# Nanobody edits against a bacterial transposase domain

The target was a bacterial transposase IS111A/IS1328/IS1533 N-terminal domain-containing protein.

Target sequence: MRKQANTKKDRATARDIILISKIYQSFEALEETLGKLKLEEPLFITHVAKKSFAEIIFKNIDEAEQKKLQEECRKKLN

Starting nanobody, numbered sequentially: QVQLVESGGGLVQAGGSLRLSCGASGTDFFLYDFGWYRQASGKQRELVASIEDYGSINYADSVKGRFTISRDNAKNTVYLQMNSLKPEDTAVYYCKASTLKWLTPVDYWGQGTQVTVSS

The two are predicted to dock like this:
Amino acid sequence: MRKQANTKKDRATARDIILISKIYQSFEALEETLGKLKLEEPLFITHVAKKSFAEIIFKNIDEAEQKKLQEECRKKLN
Amino acid sequence: QVQLVESGGGLVQAGGSLRLSCGASGTDFFLYDFGWYRQASGKQRELVASIEDYGSINYADSVKGRFTISRDNAKNTVYLQMNSLKPEDTAVYYCKASTLKWLTPVDYWGQGTQVTVSS
């Protein structure tokens, strides 16, 4: 699998950033809904998961990719 | 939309103790990380202690073993117990609340409380 190393030199593709942002946006949407329902324990668990997901992703992408992801996440789910 | 109010500062002799409180209002306290920062005259603001929403705690090396941070989610309050105070601990102490929203840190600061440690 030596060719996989060459693809790892490239930044995340535009498709990868869109898919990752959809995952993150789903956490935000779930937090909003759980907050409206006043379900505090599930809200806390969701919030921690959201932070952990964001932290792991940010550690694995560069600053330019981080900015692209932040911009994409601000587009909110339909 | 979070408001933070610090209290408990004052004048104390070296070796003494103080307990600072940071009361938070306006939102879901349990979703926030908190920190105590201090700024001595003519110096930059520095982190003293932090406590995450999940309970992880960190201290500056200069205060380890002397200061204890804690949080009480039922009272929406964060505490800093300061023991064995030294003149070097003299500063304005600030409470900070932070969370993550749309991959952007959201920070709120209190107005600060003065701690003065006399020799």
């Amino acid at each position: 699998m030596r060719k996989q190393a060459n693809t790892k030199k490239d930044r995340a593709t535009a498709r990868d950033i869109i898919l990752i942002s959809k995952i993150y946006q789903s956490f935000e949407a779930l937090e909003e809904t759980l907050g409206k329902l006043k379900l505090e324990e599930p809200l806390f668990i969701t919030h921690v998961a959201k932070k952990s997901f964001a932290e792991i992703i940010f550690k694995n992408i560069d600053e330019a990719e981080q900015k692209k992801l932040q911009e994409e996440c601000r587009k909110k789910l339909n | 939309q979070v408001q933070l109010v610090e209290s408990g500062g004052g004048l104390v002799q070296a070796g003494g103790s103080l307990r600072l409180s940071c009361g938070a209002s306006g939102t879901d306290f349990f979703l926030y990380d908190f920190g105590w920062y201090r700024q001595a005259s003519g110096k930059q603001r520095e982190l003293v202690a932090s406590i995450e929403d999940y309970g992880s705690i960190n201290y500056a090396d200069s205060v380890k073993g002397r200061f204890t941070i804690s949080r009480d989610n039922a009272k929406n309050t964060v505490y800093l117990q300061m023991n064995s105070l030294k003149p070097e601990d003299t500063a304005v102490y600030y409470c900070k609340a932070s969370t993550l929203k749309w991959l952007t840190p959201v920070d709120y600061w209190g107005q600060g409380t003065q701690v003065t440690v006399s020799s």

All structures and changes in binding were computed, not measured.

## 1. W102H

W102H was predicted to strengthen binding over the starting design. In CDR3, tryptophan had rested against target Q25, E28 and K76. The smaller histidine lay against target C73 and R74 and hydrogen-bonded to the C73 backbone, which may have anchored the loop better. A backbone bond to target E28 survived, while one to Y24 did not. This design became the incumbent.

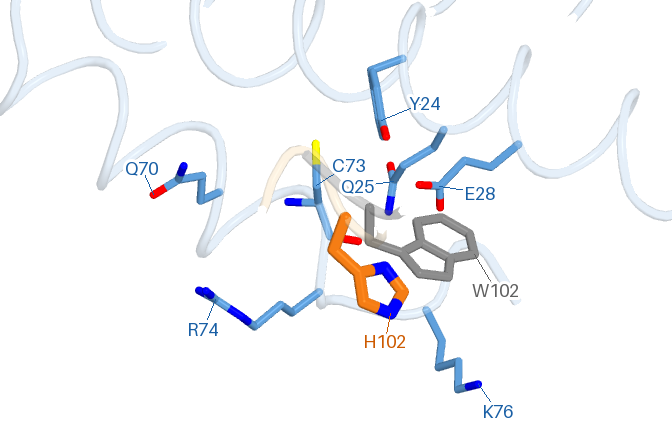
W102H near target E28, C73 and R74, with the old side chain gray, the new one orange and target residues blue. Dashes in these pictures mark polar contacts in a single prediction; some don't hold up in repeat predictions, and the text doesn't count them.

## 2. T104Q

With T104Q in the binder, predicted affinity fell. Threonine in CDR3 had hydrogen-bonded to target R74, whereas the longer glutamine bonded to target Q70. Trading a charged partner for a neutral one may have been unfavorable. The edit was dropped.

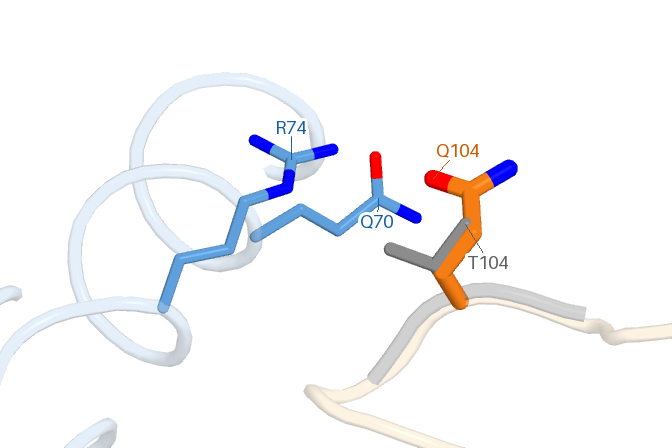
T104Q with target Q70 and R74.

## 3. F30Y+Y54T+L103F

Compared with the incumbent, F30Y+Y54T+L103F was predicted to enhance affinity. In CDR1, Y30 retained contact with target E40 and F44. In CDR2, T54 kept target V48 but released F44. In CDR3, F103 preserved leucine's contacts with target Y24, A54, I57, F58, L69 and Q70, and added I61 and C73. The ring plausibly filled this largely hydrophobic pocket better, although its contribution was not isolated. All three edits were carried forward.

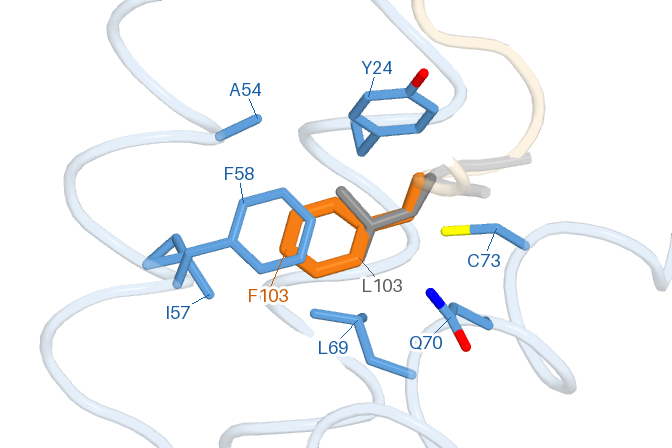
L103F among target Y24, A54, F58, L69 and C73.

## 4. T104Q

On the updated background, the T104Q variant performed on par with the incumbent in the predictions. Threonine now only grazed target Q70 and R74, while glutamine lay against Q70 and hydrogen-bonded to R74. Unlike in design 2, no bond to R74 was sacrificed, which may explain the absence of a penalty. T104 was retained.

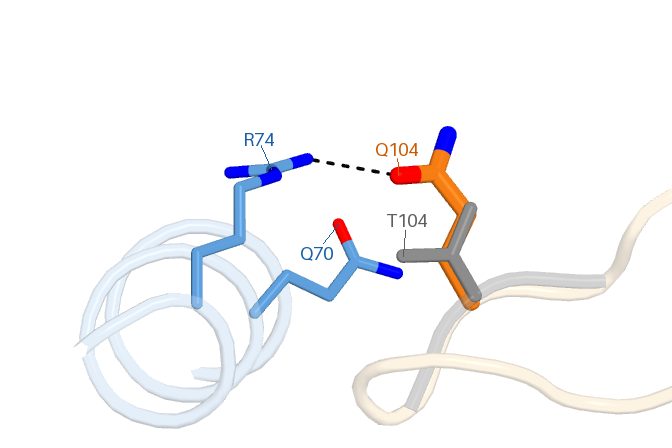
T104Q beside target Q70 and R74.

## 5. D53S

D53S left predicted binding essentially unchanged. The CDR2 aspartate had contacted target F44 and formed a salt bridge with K51; serine scarcely reached either. That bridge appeared dispensable, perhaps because binder D33 also paired with target K51. The edit was not adopted.

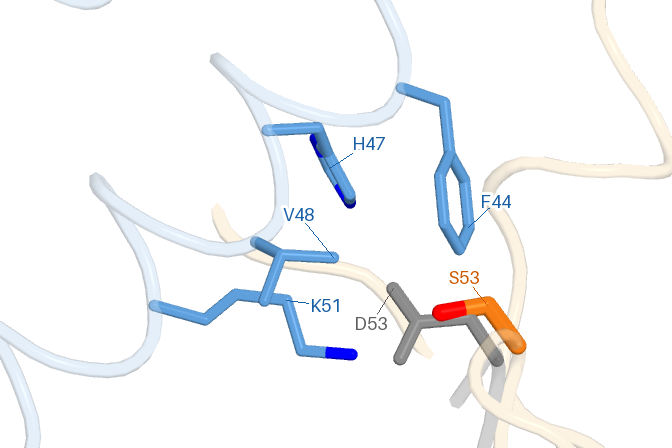
D53S near target F44 and K51.

## 6. D53M+L100I

When D53M+L100I was introduced, predicted affinity held. Methionine exchanged the salt bridge for packing along target F44, H47, V48 and K51. In CDR3, I100 kept contact with target Y24 and a backbone bond to K50, but lost F58. Gains and losses may have cancelled, or both may have been minor. The incumbent stood.

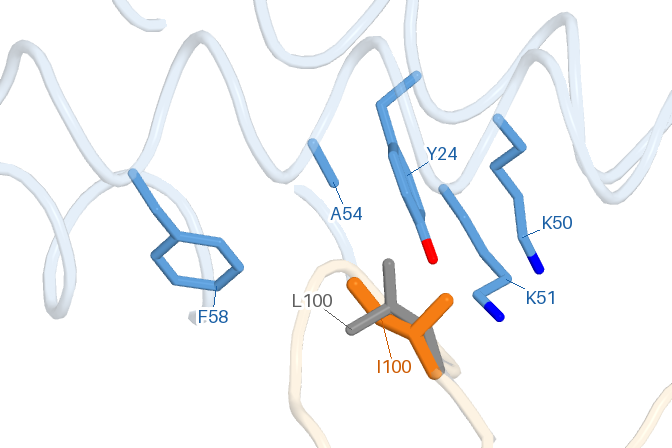
L100I with target Y24, K50 and F58.

## 7. Y30H+D33N+P105L

Y30H+D33N+P105L was predicted to reduce affinity sharply relative to the incumbent. H30 kept target F44 but lost E40, and neutral N33 in CDR1 could not sustain the salt bridge to target K51. In CDR3, L105 found no stable contact where proline had brushed target F58 and Q70. The lost charge pair was a plausible cause, but was not tested alone. The edits were discarded.

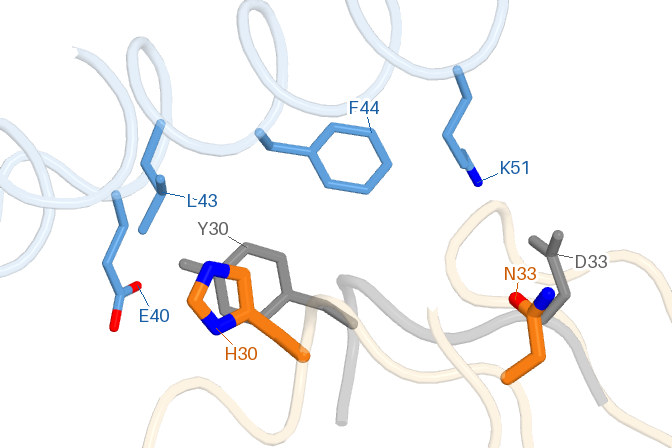
Y30H+D33N with target E40, F44 and K51.

## 8. Y30I

The Y30I variant was predicted to perform worse than the incumbent. Isoleucine still touched target E40 but no longer F44. Binder L31 also lost target F44, and binder T54 lost target V48. A broad aromatic ring at position 30 therefore seemed to help seat the binder on this helix, and Y30 stayed.

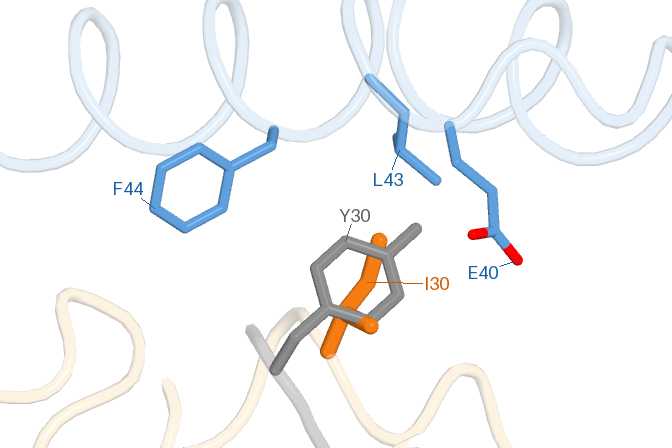
Y30I near target E40, L43 and F44.

## 9. L31A+F103D

L31A+F103D greatly weakened predicted binding. The variant could not be placed reliably on the target, so its contacts were unknown. In CDR1, L31 had covered target L43, F44 and H47, while F103 had occupied the hydrophobic pocket. Shortening one and putting a charge on the other probably undermined both anchors. Neither edit was kept.

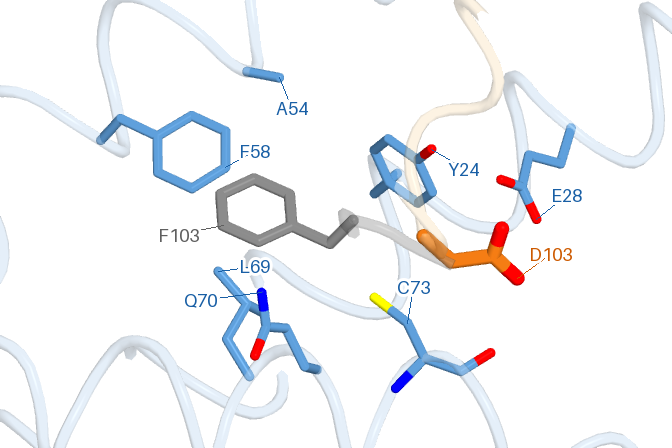
F103D, overlaid on the earlier design's pose, among target Y24, A54, F58 and L69.

## 10. D28K+P105Y

With D28K+P105Y, predicted affinity rose. In CDR1, aspartate had made no lasting contact, whereas lysine lay against target L43; it also removed a negative charge that had been near target E40 in the starting design. Where proline had made only glancing contact, Y105 rested on target F58 and hydrogen-bonded to E55, using both ring and hydroxyl. Either edit could have driven the gain, and both entered the incumbent.

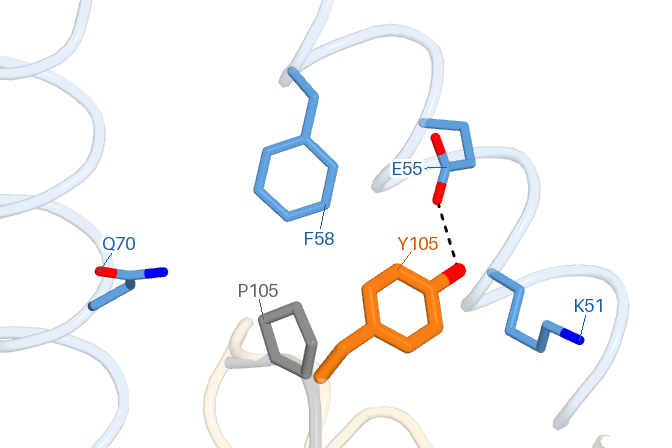
P105Y with target E55 and F58.

## 11. L31R+H102W

Relative to the incumbent, L31R+H102W was predicted to lower affinity substantially. Arginine formed a salt bridge with target E31 and kept H47, but abandoned L43 and F44. Tryptophan lost histidine's bond to the target C73 backbone and its contact with R74. Both edits probably contributed, since histidine had already been favored in design 1. They were rejected.

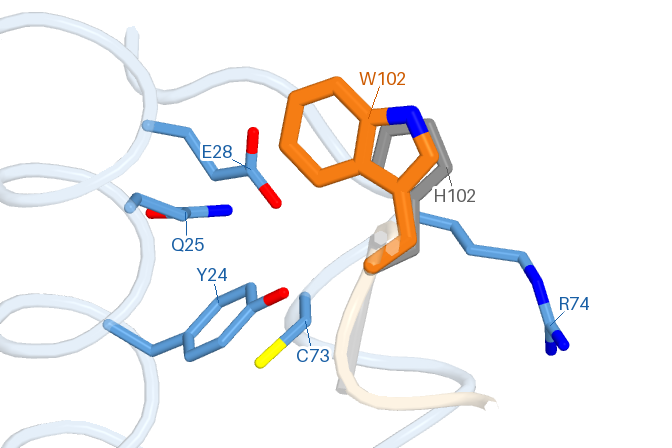
H102W near target Y24, E28, C73 and R74.

## 12. K28L+D53G+Y105N

The K28L+D53G+Y105N variant performed far worse than the incumbent in the predictions, and no reliable binding arrangement emerged. The replaced residues had contacted target L43 (from K28), F44 and K51 (from D53), and E55 and F58 (from Y105). Because serine had been tolerated at position 53, loss of that salt bridge alone seemed an unlikely explanation. The incumbent remained.

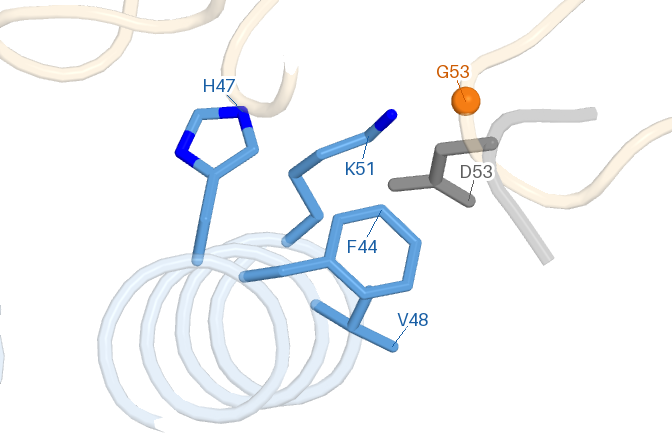
D53G with target F44, H47, V48 and K51.

## 13. Y30R+D53T+L100M

Y30R+D53T+L100M weakened predicted binding. R30 kept target F44 and traded packing against E40 for a salt bridge with E41. T53 lost the bridge to target K51, while M100 preserved leucine's contacts and added target A54. Removal of the ring at position 30 was a plausible cause, consistent with design 8, but was not isolated. None of the edits was retained.

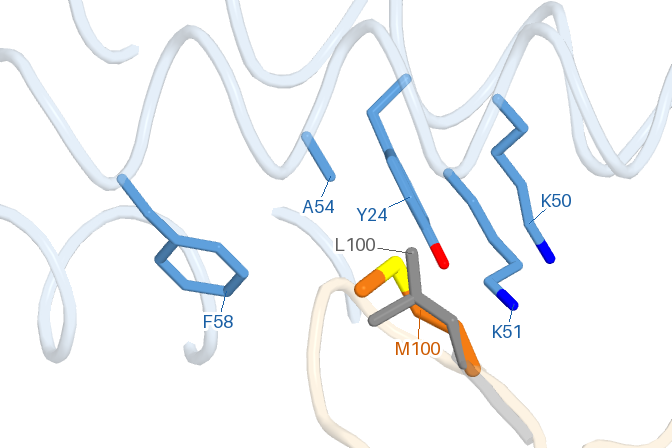
L100M among target Y24, K50, K51, A54 and F58.

## 14. L31R+T99H

When L31R+T99H was introduced, predicted affinity fell steeply. Arginine lay against target E31 and H47, again leaving L43 and F44, and neighboring binder Y30 slipped from target E40 and F44 onto L43. In CDR3, threonine had only skimmed target H47, and histidine made no persistent contact. Together with design 11, this suggested that arginine suited the hydrophobic patch poorly. Both edits were dropped.

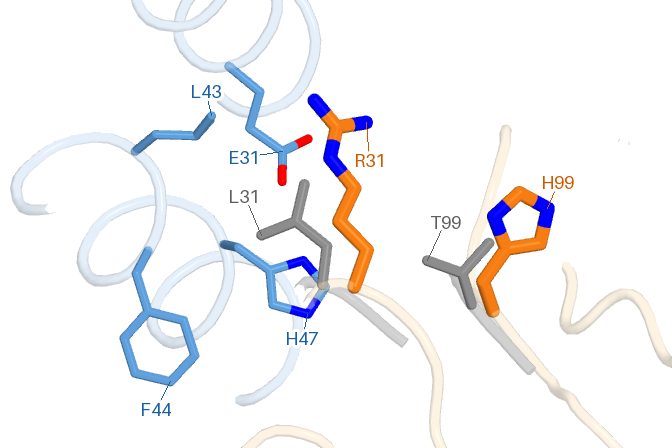
L31R+T99H with target E31, L43, F44 and H47.

## 15. T54Y

Compared with the incumbent, T54Y was predicted to reduce affinity. Restoring the original tyrosine kept target V48 and regained F44, so the contacts did not explain the decline. The reversal did support a contribution from Y54T to the gain in design 3. T54 was kept.

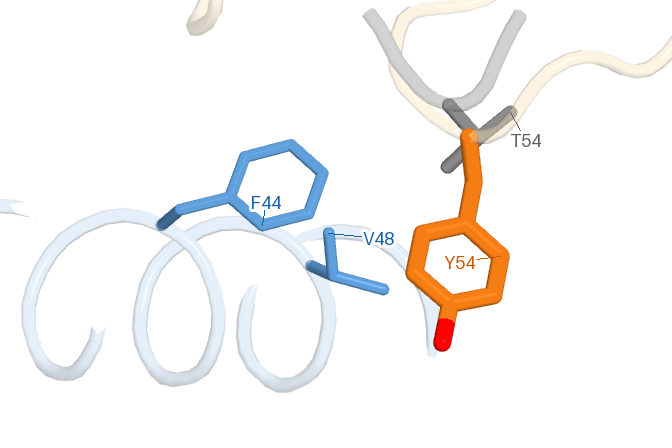
T54Y beside target F44 and V48.

## 16. D33S+F103S

The D33S+F103S variant was predicted to perform much worse than the incumbent. S33 lost the salt bridge to target K51. S103 touched only target Y24 and L69, and a backbone bond to Q66 replaced those to Y24 and Q70. A largely vacated pocket and a missing charge pair probably both mattered. The edits were discarded.

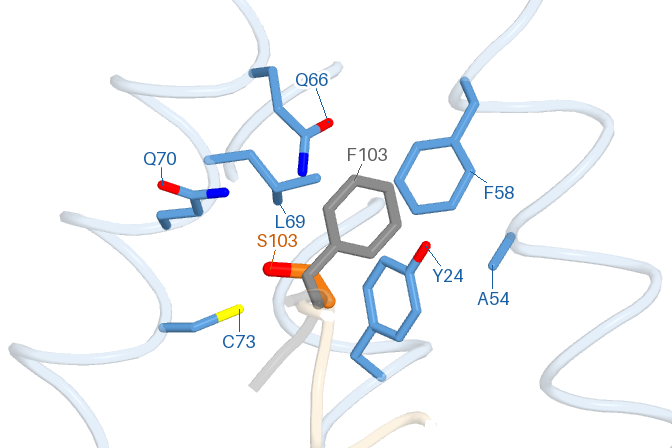
D33S+F103S is represented by F103S, with target Y24, F58, Q66, L69 and Q70.

## 17. T54K

T54K left predicted binding about the same. Threonine had rested on target V48, whereas lysine only brushed F44 and V48. Close packing from this position thus appeared unnecessary. The incumbent was retained.

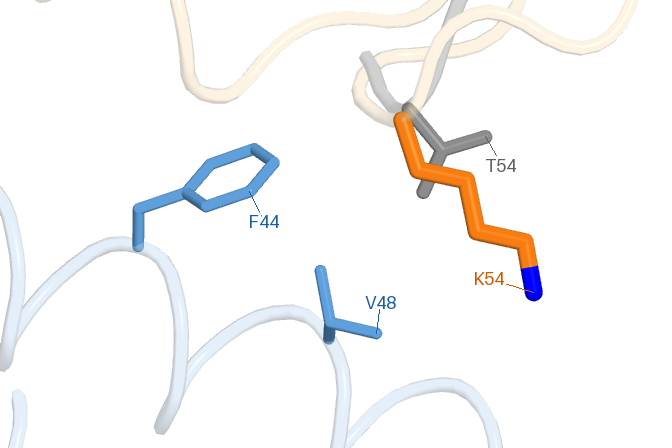
T54K near target F44 and V48.

## Best design and target preferences

Design 10 was best overall, carrying D28K+F30Y+Y54T+W102H+L103F+P105Y. It was predicted to bind far better than the starting nanobody, with a confidently modelled interface.

Final sequence: QVQLVESGGGLVQAGGSLRLSCGASGTKFYLYDFGWYRQASGKQRELVASIEDTGSINYADSVKGRFTISRDNAKNTVYLQMNSLKPEDTAVYYCKASTLKHFTYVDYWGQGTQVTVSS

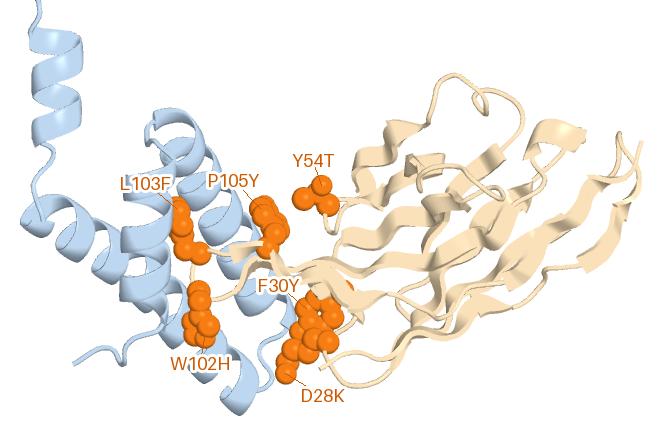
The whole final complex, with the target pale blue, the binder pale orange and side chains that differ from the start as orange spheres.

The predictions favored two hydrophobic anchors. In CDR3, binder F103 filled the pocket lined by target Y24, A54, I57, F58, L69 and C73. In CDR1, an aromatic residue at position 30 and leucine at 31 covered target E40, L43, F44 and H47. Around these anchors, the preferred binder residues were histidine at 102 against target C73 and R74, aspartate at 33 opposite target K51, and lysine at 28 together with tyrosine at 105, the latter meeting target E55 and F58.

Binder positions 53, 54, 100 and 104 tolerated some substitutions without predicted gain. The predictions argued against tyrosine at 54, loss of the ring at 30, alanine or arginine at 31, neutralizing D33, and small polar or charged residues at 103, although the last three rested on combined edits. New salt bridges did not rescue designs that gave up packing at the CDR1 anchor.